Biochemist: The target is a bacterial DUF2789 family protein: MTIAEFIDNKAPQLAMYGKAFLSDELDFHEVQLYLWDTLEEWQLLIPSSEAQTETETVFWHLLHSFNKWPDWMIRGNQYLCQQLHACCDFLSLGGQMPSGCIGIRP

The starting nanobody, numbered sequentially along its chain, is: EVQLVESGGGLVQPGGSLTLSCAASGFTYSIADLAWYRQAPGKKRELVAYIFDDGLPILMKSVKGRFTISRDNAKNSVYLQMNSLRAEDTAVYYCAAIDHSEAREYWGQGTLVTVSS

Backbone model:
């Protein structure tokens, strides 16, 4: 499985978890479990020098944001919440890459 | 022509159980995410449960622990098992198929679930 294939599979999933959490339809614990499982799957990929796409950059930015910030910080910061929602929309629907996404491949 | 047809709705008492199913024609579910939405009178349509093409399910917190979602790609069907039903679960339930590669959504006509004593 290539990095691009991994990201294409996981990006719609992360977007769905993110949107549901941001709208208070899903508890943060469910997001954390998904992130843990996703990072475990990532660790099993064979190392690659594939160029990082815009989709991958937004994917890692969103994943790292959910790992970095507690739920109350995300929900209580309108700017952060709006940015992360835009990231979710990009990962699920495509379009223009949100500004300020600096996701680094772990 | 793509058609999604829900079935299994009806009248049930609080605490009861009901199984909804949705079958597709003209479309192969194996390439799509599948979902159940519901809309109560005077409310916005809301997501209830989602199942990805790889089989990963997500239940919204309003139904987690009471509902489960499953898919049978061989039968081109998606199911919603509803247990411990409450009055607030009363709604028209819609199945949906989401094809991210085509940016297309397909919707059924809905099936009514009424939870009343």
């Amino acid at each position: 499985m290539t990095i691009a294939e991994f990201i294409d599979n996981k990006a719609p999933q992360l977007a769905m978890y993110g949107k549901a959490f941001l709208s208070d339809e899903l508890d943060f614990h469910e997001v954390q479990l998904y992130l843990w499982d996703t990072l475990e799957e990532w660790q099993l990929l064979i190392p690659s020098s594939e160029a990082q796409t815009e989709t991958e950059t937004v994917f890692w930015h969103l994943l790292h944001s959910f790992n970095k910030w507690p739920d109350w910080m995300i929900r209580g910061n309108q700017y952060l919440c709006q940015q992360l929602h835009a990231c979710c929309d990009f990962l699920s629907l495509g379009g223009q890459m949100p500004s300020g996404c600096i996701g680094i491949r772990p | 022509e793509v058609q999604l047809v829900e079935s299994g709705g009806g009248l049930v008492q609080p605490g009861g159980s009901l199984t909804l199913s949705c079958a597709a024609s003209g479309f192969t579910y194996s390439i799509a995410d599948l979902a159940w939405y519901r809309q109560a009178p005077g409310k916005k349509r809301e997501l209830v449960a989602y199942i990805f093409d790889d089989g990963l399910p997500i239940l919204m917190k309003s139904v987690k622990g009471r509902f489960t979602i499953s898919r049978d790609n061989a039968k081109n069907s998606v199911y919603l098992q509803m247990n411990s039903l409450r009055a607030e679960d009363t709604a028209v339930y819609y199945c949906a198929a989401i094809d991210h590669s085509e940016a297309r959504e397909y919707w059924g006509q809905g099936t009514l679930v009424t939870v009343s004593s």

Structural biologist: The structures, and every judgment of whether binding rises, falls or holds, are computed rather than measured.

Biochemist: Would you expect H100Y to help this binder engage the target?

Structural biologist: No, it should hinder engagement badly. The binder's H100, in CDR3, rests against target P12, and with tyrosine there the binder has no reliable placement. The longer side chain may not fit beside the target helix. The starting design remains the running best.

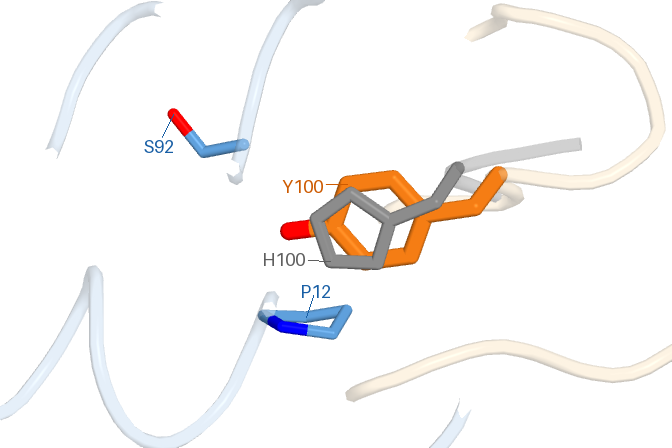
H100Y overlaid on the earlier pose, with the old side chain in gray, the new one in orange and target P12 and S92 in blue. Dashes in these pictures mark polar contacts in a single prediction; a bond that most other predictions lack is treated as absent in the text.

Biochemist: Could F52T give the binder a tighter hold?

Structural biologist: No, the predicted hold is far looser. The binder's F52, in CDR2, lays its ring against Q13 and M16 on a target helix. Threonine is short and branched, and probably cannot cover that surface. No convincing complex emerges, so F52 stays.

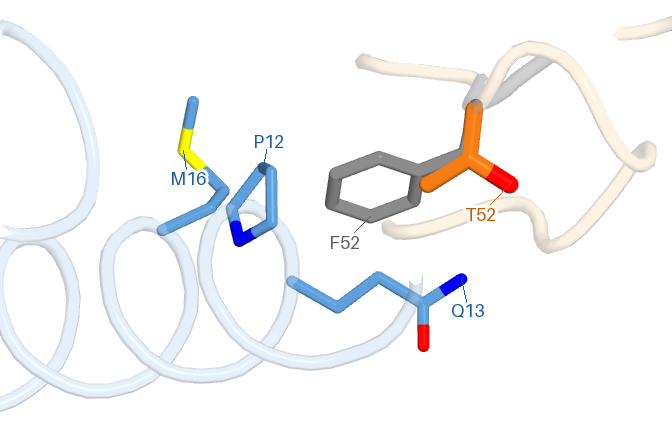
F52T overlaid on the earlier pose, with target P12, Q13 and M16.

Biochemist: Rate F52W: helps, hurts, or neutral?

Structural biologist: It hurts predicted binding severely. Tryptophan keeps an aromatic face to offer target Q13 and M16, yet the binder's position becomes uncertain. I would infer that the double ring is too bulky for the space phenylalanine occupies.

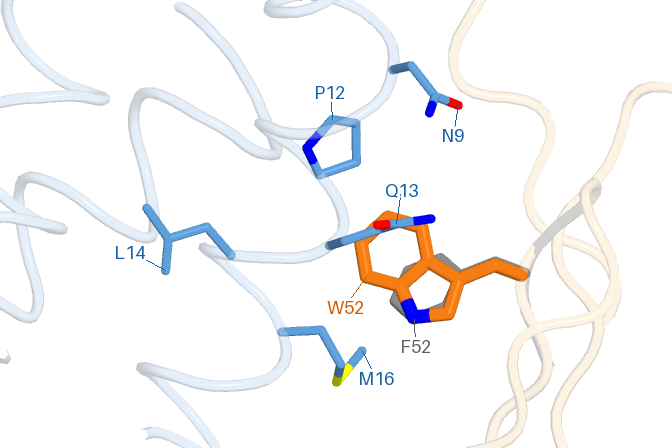
F52W superimposed on the earlier pose, near target N9, P12, Q13 and M16.

Biochemist: Would you expect F52Q to improve engagement?

Structural biologist: No, it should weaken it greatly. Glutamine puts a flexible, polar side chain where a flat hydrophobic ring meets target M16, which is plausibly a poor exchange. The modelled arrangement is too doubtful to assign it any contacts.

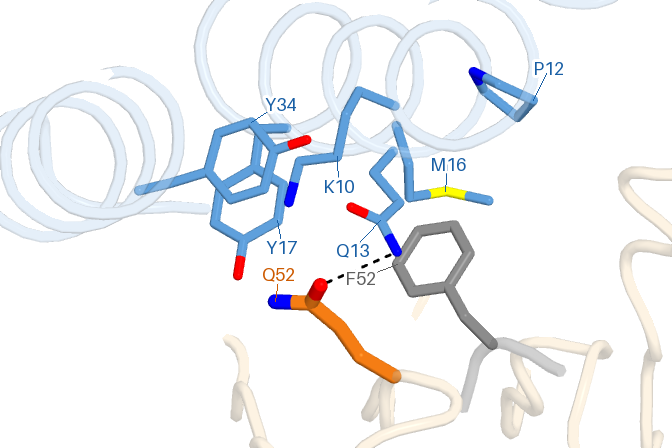
F52Q with nearby target residues, including Q13, M16 and Y17.

Biochemist: Could F52Y tighten the hold?

Structural biologist: No, a much looser hold is expected, with no dependable binding geometry. Tyrosine adds only a hydroxyl to the ring lying on target Q13 and M16. That group may lack room, or be buried without a hydrogen-bond partner. The running best is still the start.

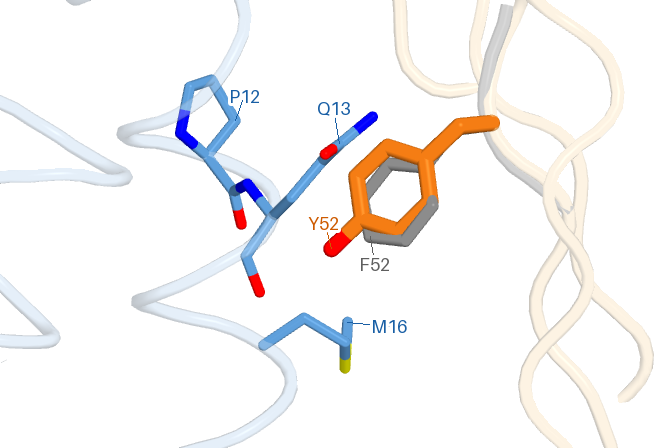
F52Y laid onto the earlier pose, beside target P12, Q13 and M16.

Biochemist: How does D54P rate: helpful, harmful or neutral?

Structural biologist: Very harmful, by prediction. The binder's D54, in CDR2, hydrogen-bonds to target Q13. Proline's side chain cannot do that, and its ring also restricts the loop backbone. Either effect might explain why the mutant finds no clear seat on the target.

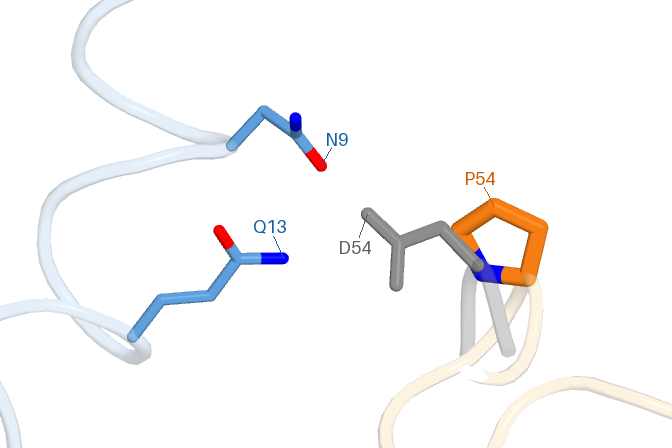
D54P overlaid on the earlier pose, with target N9 and Q13.

Biochemist: Would L56V help the binder engage?

Structural biologist: No, it should be a large setback. The binder's L56, also in CDR2, touches target Q13 and Y34. Valine is still hydrophobic, but it is shorter and branches nearer the backbone, so it may not reach them. Its contacts cannot be read reliably, and leucine stays.

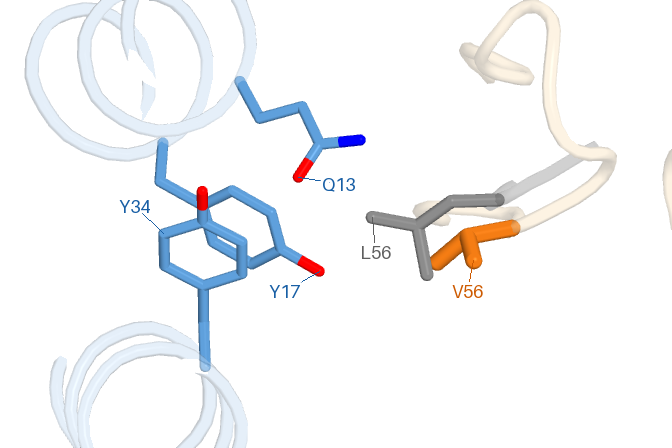
L56V with target Q13, Y17 and Y34.

Biochemist: Could I58L give a firmer hold?

Structural biologist: Yes, the predicted hold is tighter. In CDR2, the binder's I58 sits against a hydrophobic patch of target M16, Y17 and L26. Leucine keeps Y17 and L26 but leaves M16, while binder L56 loses target Q13. Those losses don't explain the gain, though the shifted branch point may fit with less strain. I58L becomes the running best.

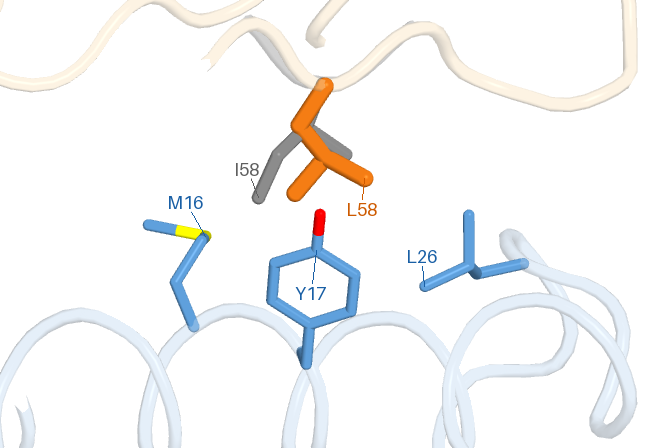
I58L with target M16, Y17 and L26.

Biochemist: Rate F52M on that background: helps, hurts, or neutral?

Structural biologist: It hurts, with a steep predicted drop. Binder F52 now contacts target Y17 as well as Q13 and M16, whereas the methionine mutant cannot be placed with confidence. Hydrophobicity alone seems insufficient, so the ring's rigid, flat shape probably matters.

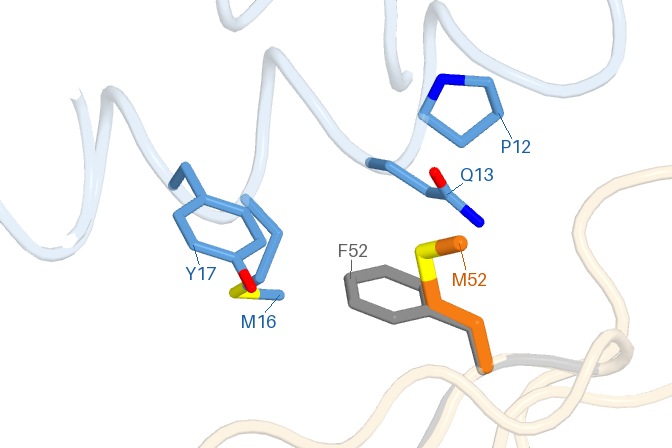
F52M superimposed on the earlier pose, with target P12, Q13, M16 and Y17.

Biochemist: Would you expect F52N to aid engagement?

Structural biologist: No, it should impair it severely, and the binding mode is unresolved. Small, polar asparagine seems unable to replace a ring spanning target Q13, M16 and Y17. The running best keeps phenylalanine.

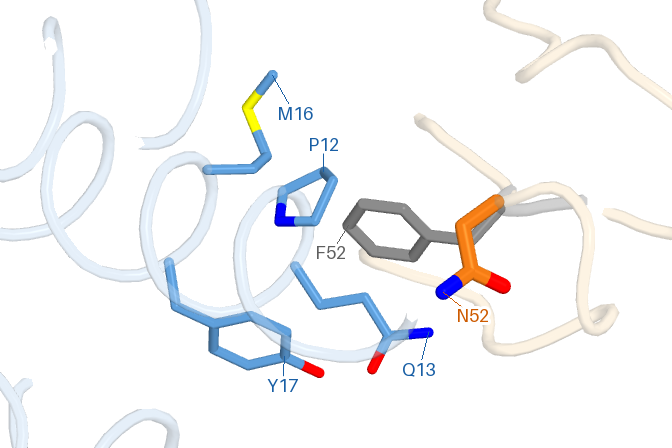
F52N laid onto the earlier pose, with target P12, Q13, M16 and Y17.

Biochemist: Could D53R strengthen the binder's grip?

Structural biologist: Yes, a stronger grip is predicted. The binder's D53, in CDR2, has no steady partner, while arginine forms a salt bridge with target D8. A long, positive side chain plausibly suits that acidic neighbor better than a short, negative one. Elsewhere, binder H100 regains contact with target P12, and framework E46 comes near target E25, a potentially repulsive pairing. D53R joins I58L in the running best.

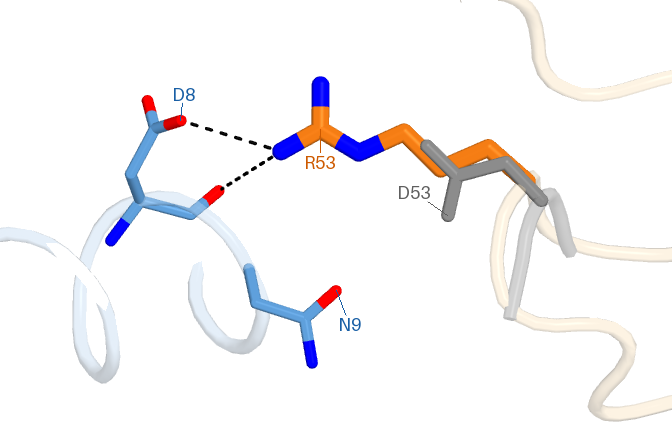
D53R with target D8 and N9.

Biochemist: Rate Y29F+D33S+Y50M+H100N: helps, hurts, or neutral?

Structural biologist: It helps predicted binding. In the binder's CDR1, position 29 has no stable contact before or after, and D33S gives up a glancing touch on target P12. In CDR2, M50 lies against target M16, as tyrosine does. N100 keeps histidine's contact with target P12 and its hydrogen bond to the S92 backbone, but no longer nestles against S92.

The surroundings shift too. Binder L56 regains target Q13, binder L58 reaches target M16, and the backbone of binder P57 hydrogen-bonds to target Y17. Meanwhile, binder F52 and K61 lose their packing with target Y17 and D24, respectively. CDR2 may be settling more snugly, but no single mutation can take the credit. All four carry forward.

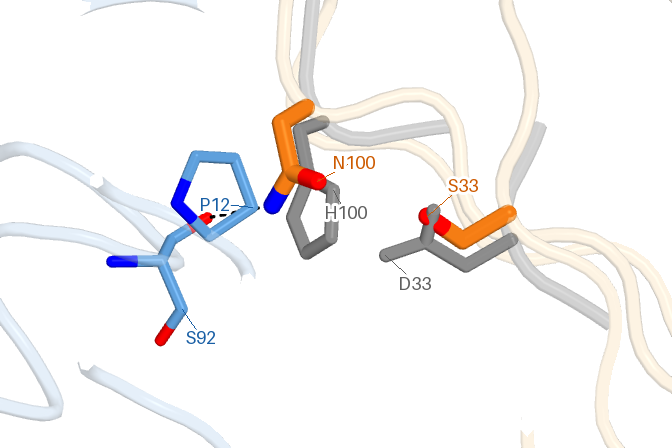
H100N and D33S with target P12 and S92.

Biochemist: Would you expect M50Q to help engagement?

Structural biologist: No, it should hinder it. Glutamine is about as long as methionine, but only grazes target M16, suggesting that a polar amide is a poorer partner for that hydrophobic side chain. Binder K64 also loses its packing against target E30, and binder N100 its hydrogen bond to target S92. M50 stays.

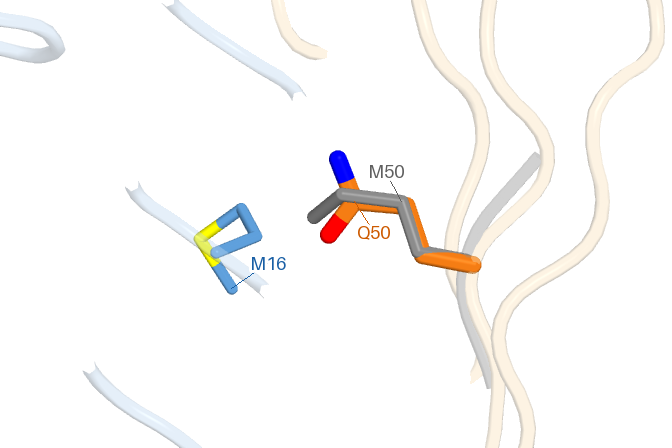
M50Q with target M16.

Biochemist: Could D54F+L56V+L58I+N100L give a tighter hold?

Structural biologist: No, the modelled hold is far looser, with no trustworthy placement. The mutations remove the polar groups through which binder D54 bonds to target N9 and Q13, and binder N100 to the target's S92 backbone. They also reshape both leucines that meet target Y17. L56V alone is unfavorable in the starting design, and L58I reverses an earlier gain, but the blame cannot be divided here. None is kept.

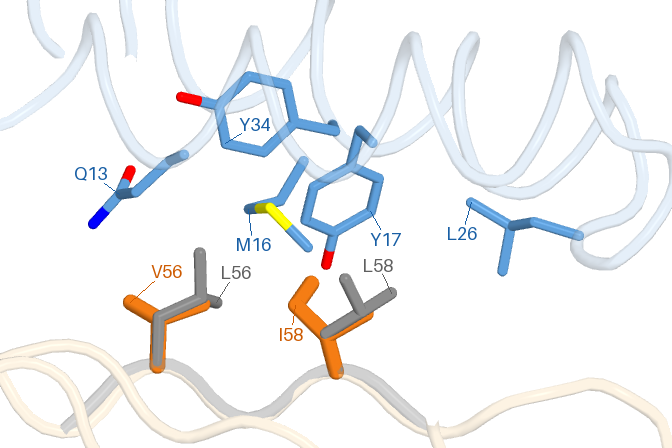
L58I and L56V overlaid on the earlier pose, with target Q13, M16, Y17, L26 and Y34.

Biochemist: Is M50W helpful, harmful or neutral?

Structural biologist: Strongly harmful to predicted binding. Tryptophan still contacts target M16, but binder P57 loses its backbone hydrogen bond to target Y17, and binder N100 leaves target P12. Binder E46 moves away from target E25, evidently without compensating. Since tyrosine and methionine are both accommodated, the larger double ring may be pushing the surfaces out of alignment. The running best is unchanged.

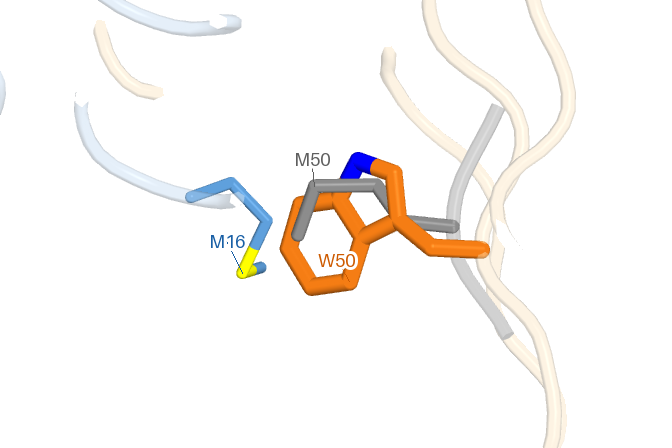
M50W with target M16.

Biochemist: Would D54S help the binder engage the target?

Structural biologist: No, it should hinder engagement greatly. Binder D54 hydrogen-bonds to target N9 and Q13, whereas serine retains only Q13. The bond from binder P57's backbone to target Y17 disappears too. Aspartate's carboxylate probably bridges the target's amides in a way a short hydroxyl cannot, so D54 stays.

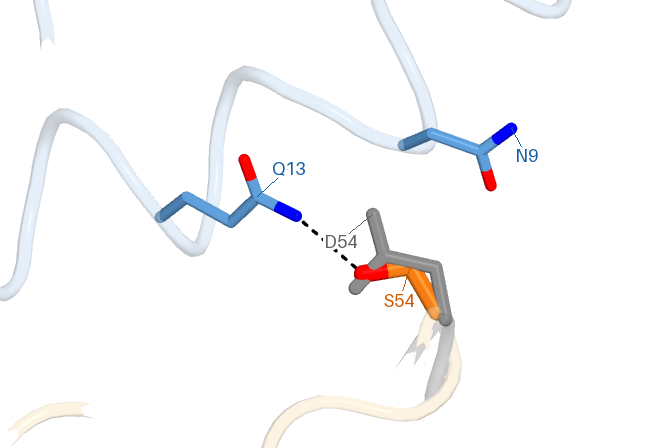
D54S with target N9 and Q13.

Biochemist: Could F52L+D54E+L56N+P57L tighten the hold?

Structural biologist: No, it is expected to be far looser, and no credible complex is predicted. The binder loses the ring facing target Q13 and M16, lengthens the acid serving target N9 and Q13, and turns polar beside target Y17 and Y34. Replacing proline may also loosen the backbone that bonds to Y17. Any of these could contribute, and none carries forward.

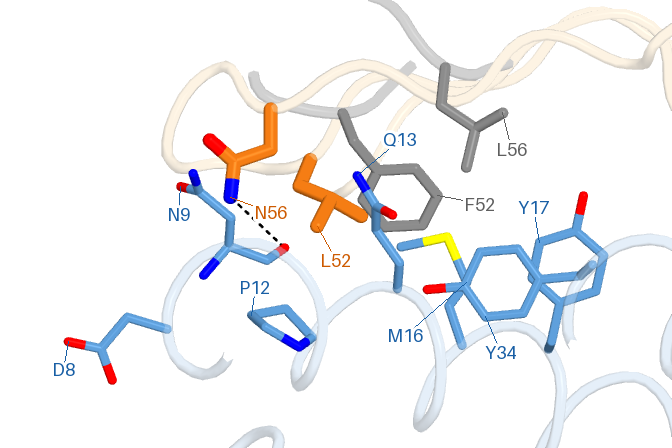
F52L and L56N with nearby target residues, including Q13, M16, Y17 and Y34.

Biochemist: Which design ranks highest overall?

Structural biologist: The one carrying Y29F+D33S+Y50M+D53R+I58L+H100N. Its predicted binding is far better than the start's, and its interface is modelled with confidence.

Its sequence is: EVQLVESGGGLVQPGGSLTLSCAASGFTFSIASLAWYRQAPGKKRELVAMIFRDGLPLLMKSVKGRFTISRDNAKNSVYLQMNSLRAEDTAVYYCAAIDNSEAREYWGQGTLVTVSS

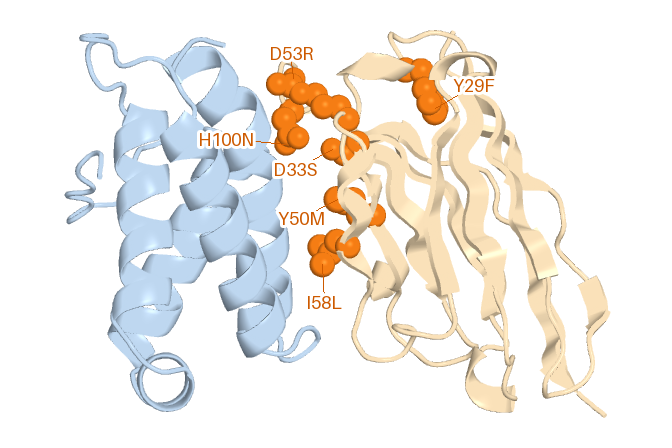
The whole final complex, with the target in pale blue, the binder in pale orange and side chains that differ from the start as orange spheres.

Biochemist: So what does this target want from a binder?

Structural biologist: The predictions favor a closely fitted, hydrophobic CDR2 over target Q13, M16, Y17, L26 and Y34. On the binder, that means phenylalanine at 52, leucines at 56 and 58, and a moderately sized nonpolar partner for target M16, such as methionine, at 50.

Around that core they favor specific polar contacts. Binder D54 bridges target N9 and Q13, and binder P57's backbone bonds to target Y17. Arginine at binder position 53 can pair with target D8, although in the final design it hydrogen-bonds to N9 instead. Binder N100 meets target P12 and the S92 backbone.

The framework contributes as well, though no mutant tests it. Binder M60 lies against target A20 and E25, while binder K61 forms salt bridges with target D24 and D27, and binder K64 with target E30.

In the binder, the predictions argue against replacing F52, even with another aromatic, and against proline or serine at 54, valine at 56, glutamine or tryptophan at 50, and tyrosine at 100. Side-chain shape appears to matter here as much as chemical class.